The target is a bacterial CoA-binding domain-containing protein, with this sequence: MKVEGTPFSEDIEWILANCKRIAVFGASPKTDRPSYRIMQFLLEKAYEVIPIRPGVKEILGQRCYPNIQEVPGAIDLALIFRRSEEVPPLVEEAIEKGARAIWMQEGIASSEAFQRAKKGGLKAVMDRCIYKQLKARDG

The starting design is a 74-residue minibinder: QNRKLAQELFEKFLDAFEKAIKEGISEEEFRREMEKLMEEVKKIGNKKVYKEYQMLFNIMMADLIRERRRREEQ

A model of the two together, with the target as the first chain:
Amino acid sequence: MKVEGTPFSEDIEWILANCKRIAVFGASPKTDRPSYRIMQFLLEKAYEVIPIRPGVKEILGQRCYPNIQEVPGAIDLALIFRRSEEVPPLVEEAIEKGARAIWMQEGIASSEAFQRAKKGGLKAVMDRCIYKQLKARDG
Amino acid sequence: QNRKLAQELFEKFLDAFEKAIKEGISEEEFRREMEKLMEEVKKIGNKKVYKEYQMLFNIMMADLIRERRRREEQ
């Protein structure tokens, strides 16, 4: 395990093993944006990807929702591409929706949001790239 | 054993930060607690692990300072 002994290593392991339906906060329809490329990768790996972005109808063939509460069905993971200071209210929304985990992408970190998620019983990761973690696990 | 030690150490970092936010522990006291934890991380003997925890420490320090400033402005 490439992540053994580092911060978040247990939660990373759990998320990669147990999460299938992924809501993506800060999803972008622009093909050169990290959120677009990572959503594309996740779709190729057969994850269910649900983009969250006001004012956009569809991204990568997936219906886009303006907020997580409008998404039908359960959400396993809230994957976040928003600026660190914007994350805490998004985590509250994800908790309210019943998400099982929160993942703040590379360069995004909020200790406040992280602690809120952990106190709510969620798995939580910050400042990590889910693509890199999946590649390290799968080769 | 290494996995158990890593989990315990990570939980200590989380507990320290929660305590600092919730109980209002001074920035200096929080720094001292985090530096003690970094000494334990160093004993693992893995430079990648140490570097990652150092980044976590820096993130938590920045967040604490920002939270304290935000509270003072209210």

The site combines a loop near the target's N terminus, around P7, with the helix running from S111 to K119, the loop before it, and M126 to R128. The binder meets it with helices 1 and 3. All structures and binding effects here are computed, not measured. Each mutant is built on and compared with the baseline, the best design so far.

Changing E to T at position 52 makes predicted binding weaker. Binder E52, in helix 3, lies against target T6 and P7 and forms a salt bridge with target R128. Threonine is shorter and uncharged, so it probably cannot replace that pairing, and the mutant has no reliable placement on the target.

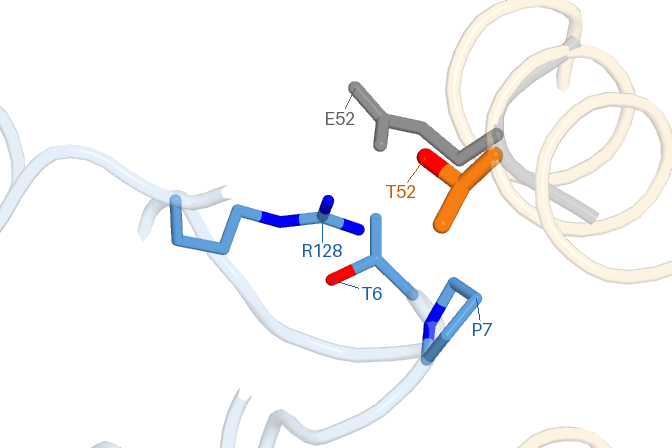
E to T at position 52, overlaid on the earlier pose near target T6, P7 and R128, with the old side chain gray, the new one orange and the target blue. These views use one predicted model apiece and draw its polar contacts as dashes; the text follows the consensus of the predictions, so the two can differ.

Predicted affinity after A to R at position 62 stands far above that of the baseline. The alanine, in helix 3, makes no steady contact, whereas arginine hydrogen-bonds to the backbone of target A109. Binder K22 also no longer sits near the like charge of target K119. The longer reach plausibly adds an anchor, and this mutant becomes the baseline.

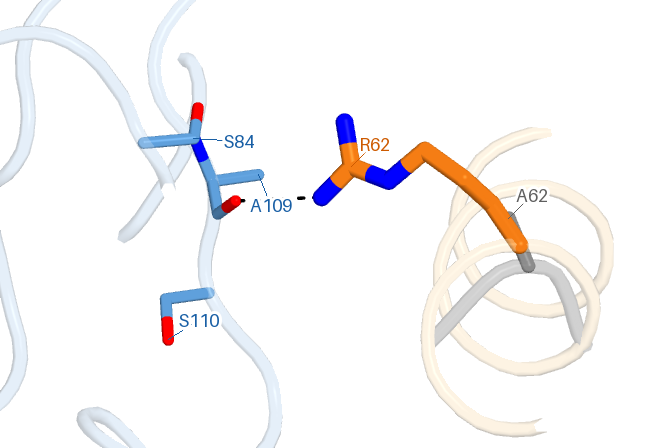
A to R at position 62, with target S84, A109 and S110.

The mutant with F to W at position 10 and E to L at position 52 is predicted to bind far less strongly than the baseline. Binder F10, in helix 1, nestles against target P7, F8 and F114. Tryptophan may crowd that hydrophobic patch, and leucine cannot form a salt bridge, but no dependable pose emerges and either could be responsible.

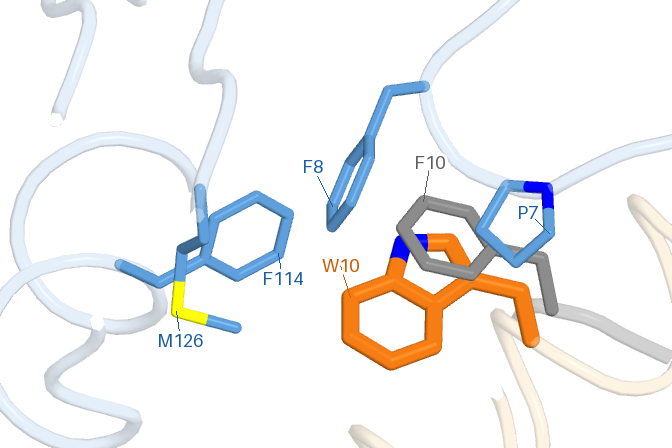
F to W at position 10, with target P7, F8, F114 and M126.

Together, A to G at position 6 and I to A at position 59 make predicted binding weaker. Binder A6 rests on target G5, which glycine only grazes. Position 59, in helix 3, trades target A109 for M126, and binder F17 loses target S111. Both mutations remove nonpolar surface, which may outweigh the contacts gained elsewhere.

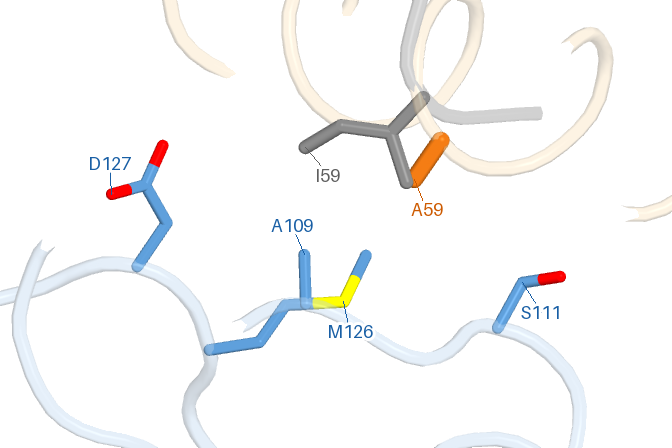
I to A at position 59, with target A109, S111, M126 and D127.

Computed affinity after F to Y at position 17 and D to Q at position 63 falls far below the baseline's. Binder F17 lies against target S111 and Q115, while binder D63 hydrogen-bonds to both the side chain and backbone of that serine. An added hydroxyl or a longer, neutral amide could disturb this arrangement, but the pose is too uncertain to show how.

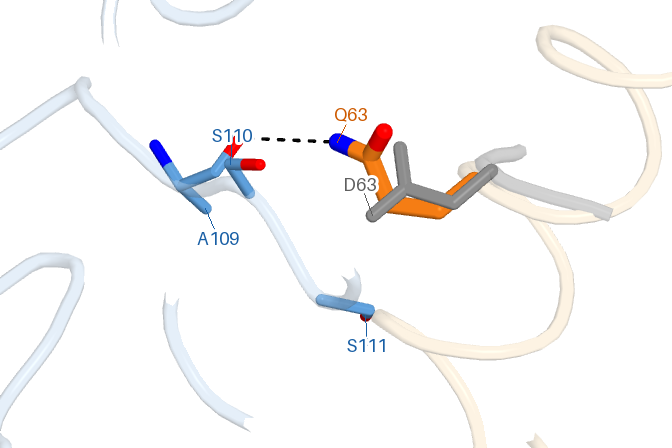
D to Q at position 63, with target A109, S110 and S111.

With Y to E at position 53, the binder is expected to hold the target less strongly than the baseline does. The tyrosine, in helix 3, sits against target P7; glutamate touches target T6 instead. Aromatic rings stack well on proline, and a carboxylate is probably a poor substitute.

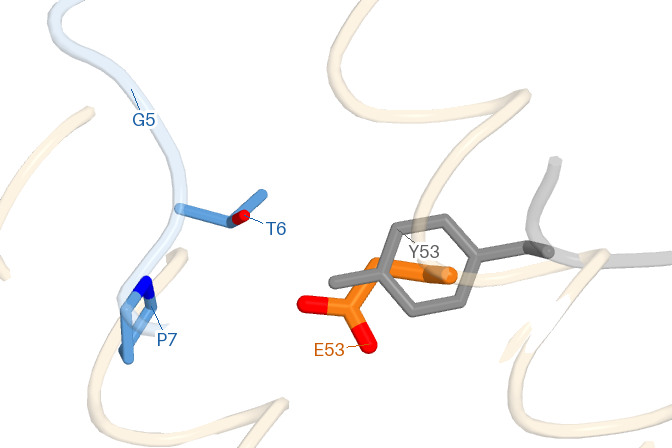
Y to E at position 53, with target G5, T6 and P7.

Changing R to Q at position 62 makes modelled binding much weaker. The complex no longer settles into a trustworthy pose. Glutamine can donate hydrogen bonds too, so arginine's bond to the target A109 backbone may depend on its length or charge, both of which alanine also lacks.

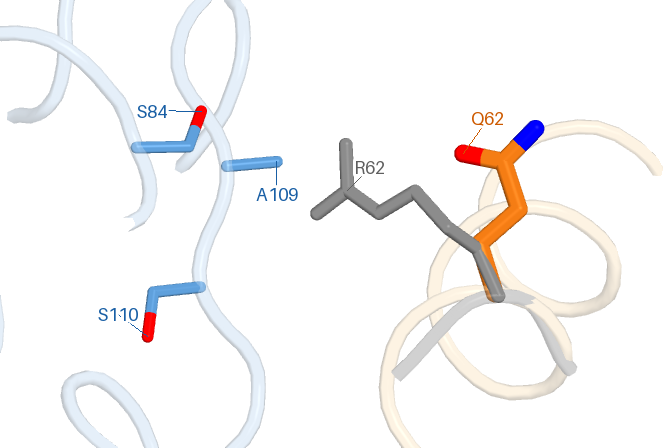
R to Q at position 62, with target S84, A109 and S110.

After F to S at position 17 and D to Q at position 63, predicted affinity stands far below the baseline's. Serine removes the ring lying on target S111 and Q115, and the pose is again uncertain. Both mutants carrying Q63 fare badly, but both also alter binder F17, so the glutamine cannot be singled out.

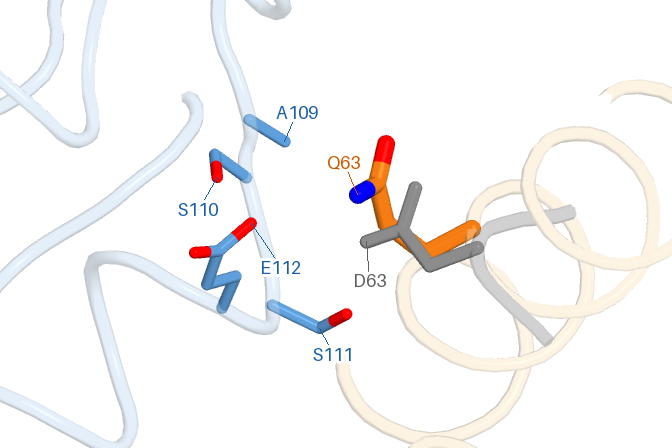
D to Q at position 63, with target A109, S110, S111 and E112.

The mutant combining E to R at position 52 with L to F at position 56 binds far less strongly in the prediction. Arginine would put a positive charge near target R128, and phenylalanine adds bulk where binder L56 meets target P7. Repulsion and crowding are both plausible, with no reliable pose to separate them.

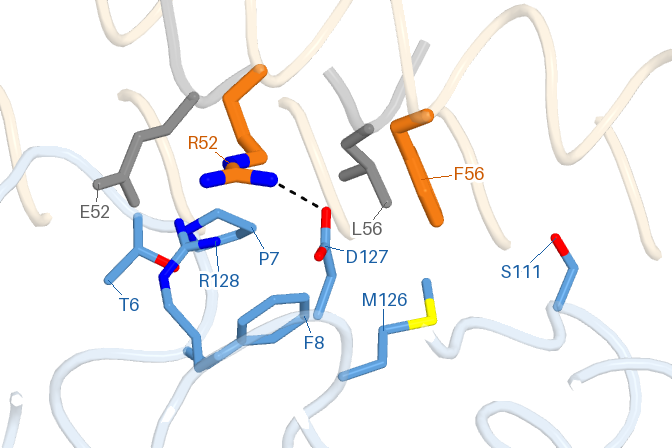
E to R at position 52 and L to F at position 56, with target T6, P7, F8 and R128 among the surrounding residues.

Changing M to W at position 60 weakens predicted binding. The methionine, in helix 3, only brushes target S111, while tryptophan presses against it and forms a hydrogen bond. Elsewhere contacts shift, and binder E52 loses its salt bridge with target R128. A local gain may therefore be paid for across the interface.

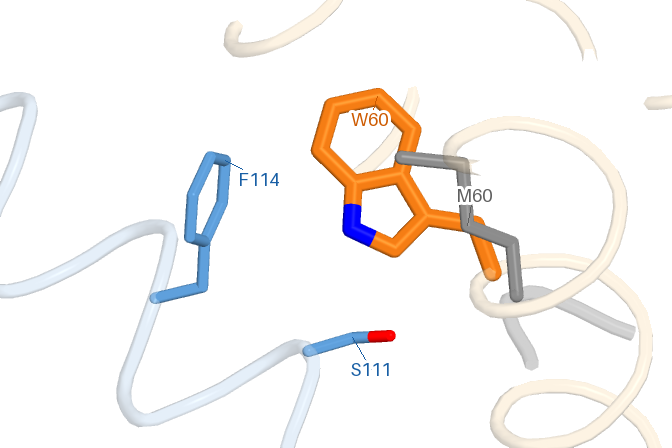
M to W at position 60, with target S111 and F114.

Modelled affinity after Y to M at position 53 and D to T at position 63 lies far below the baseline's. These mutations remove the ring on target P7 and the carboxylate bonded to target S111. Either loss could matter, and the mutant cannot be placed with confidence.

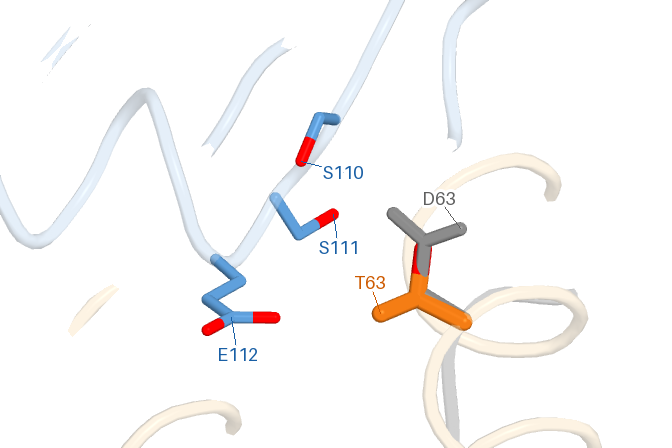
D to T at position 63, overlaid on the earlier pose, with target S110, S111 and E112.

Carrying E to Y at position 52 and Y to L at position 53, the binder is predicted to bind less strongly. Binder Y52 touches target T6 and F8 but makes no salt bridge. Binder L53 finds no steady partner, and binder L56 also leaves target P7. Reduced cover on the proline and the missing charge pair may both contribute.

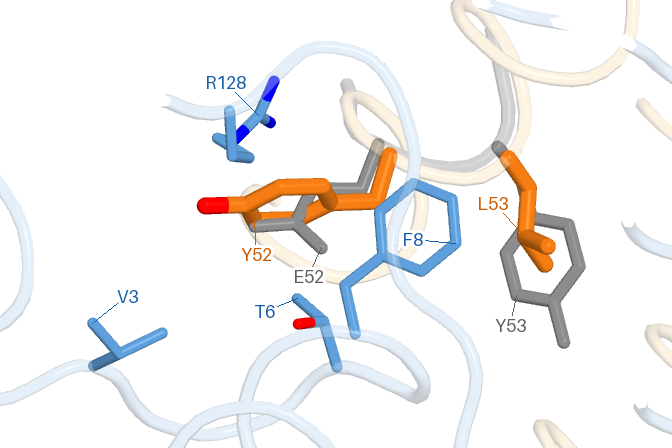
E to Y at position 52 and Y to L at position 53, with the old binder overlaid on the new pose beside target V3, T6, F8 and R128.

Changing I to F at position 59 makes predicted binding much stronger. Isoleucine touches only target A109. Phenylalanine keeps that contact and extends to target M126 and D127, while its backbone hydrogen-bonds to target S111. The broad ring appears to fill this surface better, and the mutant becomes the baseline, retaining R62.

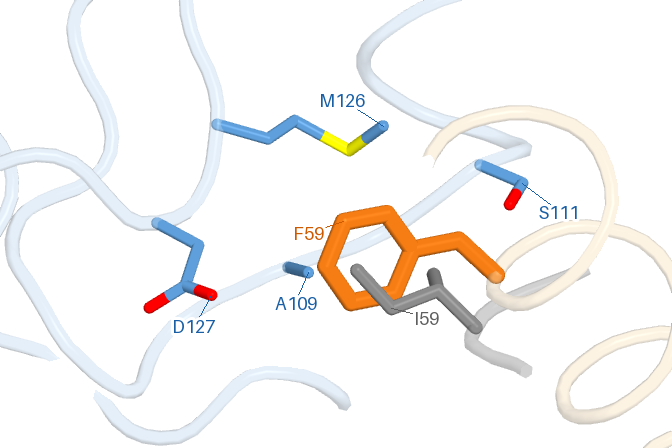
I to F at position 59, with target A109, S111, M126 and D127.

Computed affinity after F to T at position 17 stands far below the new baseline's. Threonine keeps contact with target Q115 but loses S111, and binder L14 slips off target F114. With no second mutation involved, this suggests that the large ring helps seat helix 1.

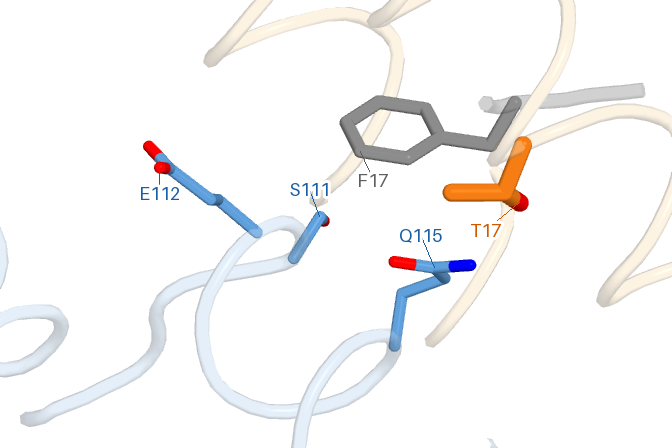
F to T at position 17, with target S111, E112 and Q115.

The mutant with E to Y at position 52 alone is expected to bind far less strongly. In this baseline, binder E52 lies along target T6 to S9, hydrogen-bonding to the F8 and S9 backbone and the S9 side chain. Tyrosine touches target V3, T6, F8 and R128 but makes none of those bonds. The loop seems to favor a carboxylate's hydrogen bonds over bulk.

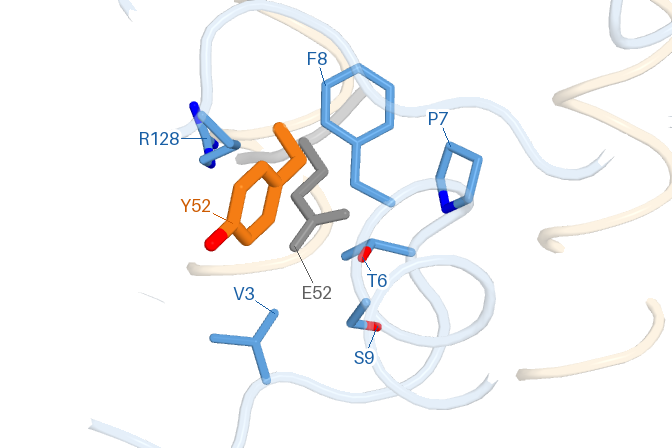
E to Y at position 52, with target V3, T6 to S9, and R128.

Together, E to Y at position 18 and R to M at position 62 make predicted binding much weaker. Binder E18 hydrogen-bonds to target Q115, and binder R62 to the target A109 backbone, a bond methionine's side chain cannot donate. The result fits the earlier sensitivity of position 62, but the pose is unreliable and the tyrosine may share the blame.

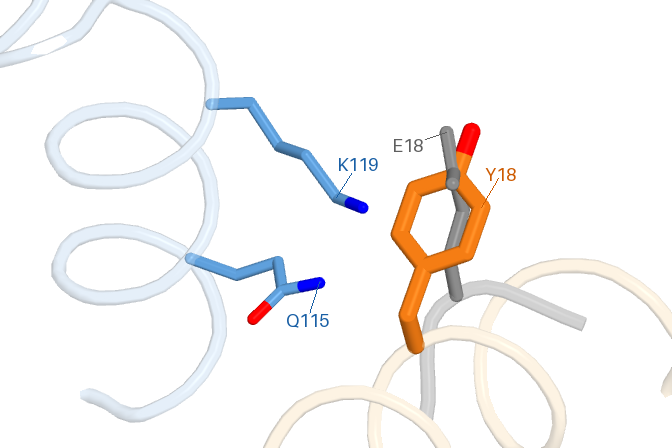
E to Y at position 18, with target Q115 and K119.

Predicted affinity after A to L at position 6 and M to E at position 55 stands above the baseline's. Leucine rests on target G5, which the alanine scarcely reaches in this baseline. In helix 3, methionine's simple contact with target R128 becomes a salt bridge, and the glutamate also touches target F8, though it sits near the like charge of target D127. Either mutation could supply the gain, and both are kept.

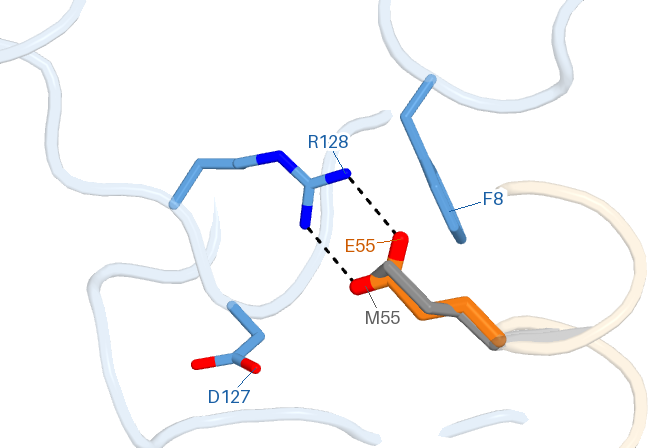
M to E at position 55, with target F8, D127 and R128.

This is the best design overall, adding L6, E55, F59 and R62 to the start. It has a confidently modelled interface and is predicted to bind far more strongly than the starting design: QNRKLLQELFEKFLDAFEKAIKEGISEEEFRREMEKLMEEVKKIGNKKVYKEYQELFNFMMRDLIRERRRREEQ

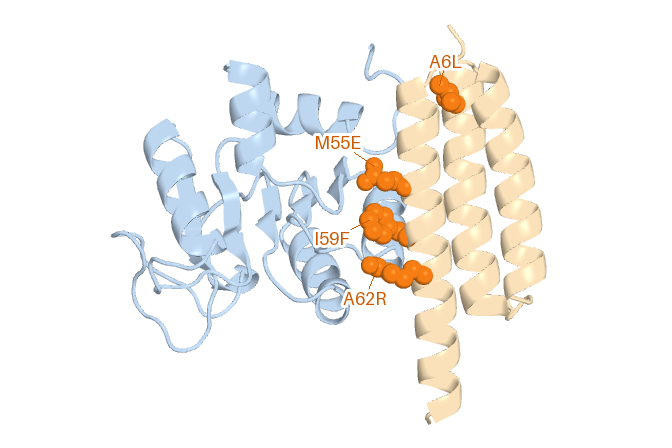
The final complex, with the target pale blue, the binder pale orange and the mutated side chains as orange spheres.

The predictions favor a binder whose helix 3 combines polar anchors with well-fitted nonpolar side chains. The clearest preferences are arginine at position 62 for the target A109 backbone, phenylalanine at 59 across target A109, M126 and D127, and glutamate at 52 for the loop around target F8 and S9. Tyrosine at 53 suits target P7, and phenylalanine at 17, in helix 1, suits target S111.

Other positions are supported only by their contacts and by paired mutations. Binder F10 and L56 cover target P7 and F114, binder D63 bonds to target S111, binder L6 meets target G5, and binder E55 pairs with target R128. The predictions argue against replacing E52 or R62, shrinking F17, putting glutamate at 53, or placing tryptophan at 60, even though it makes a new hydrogen bond.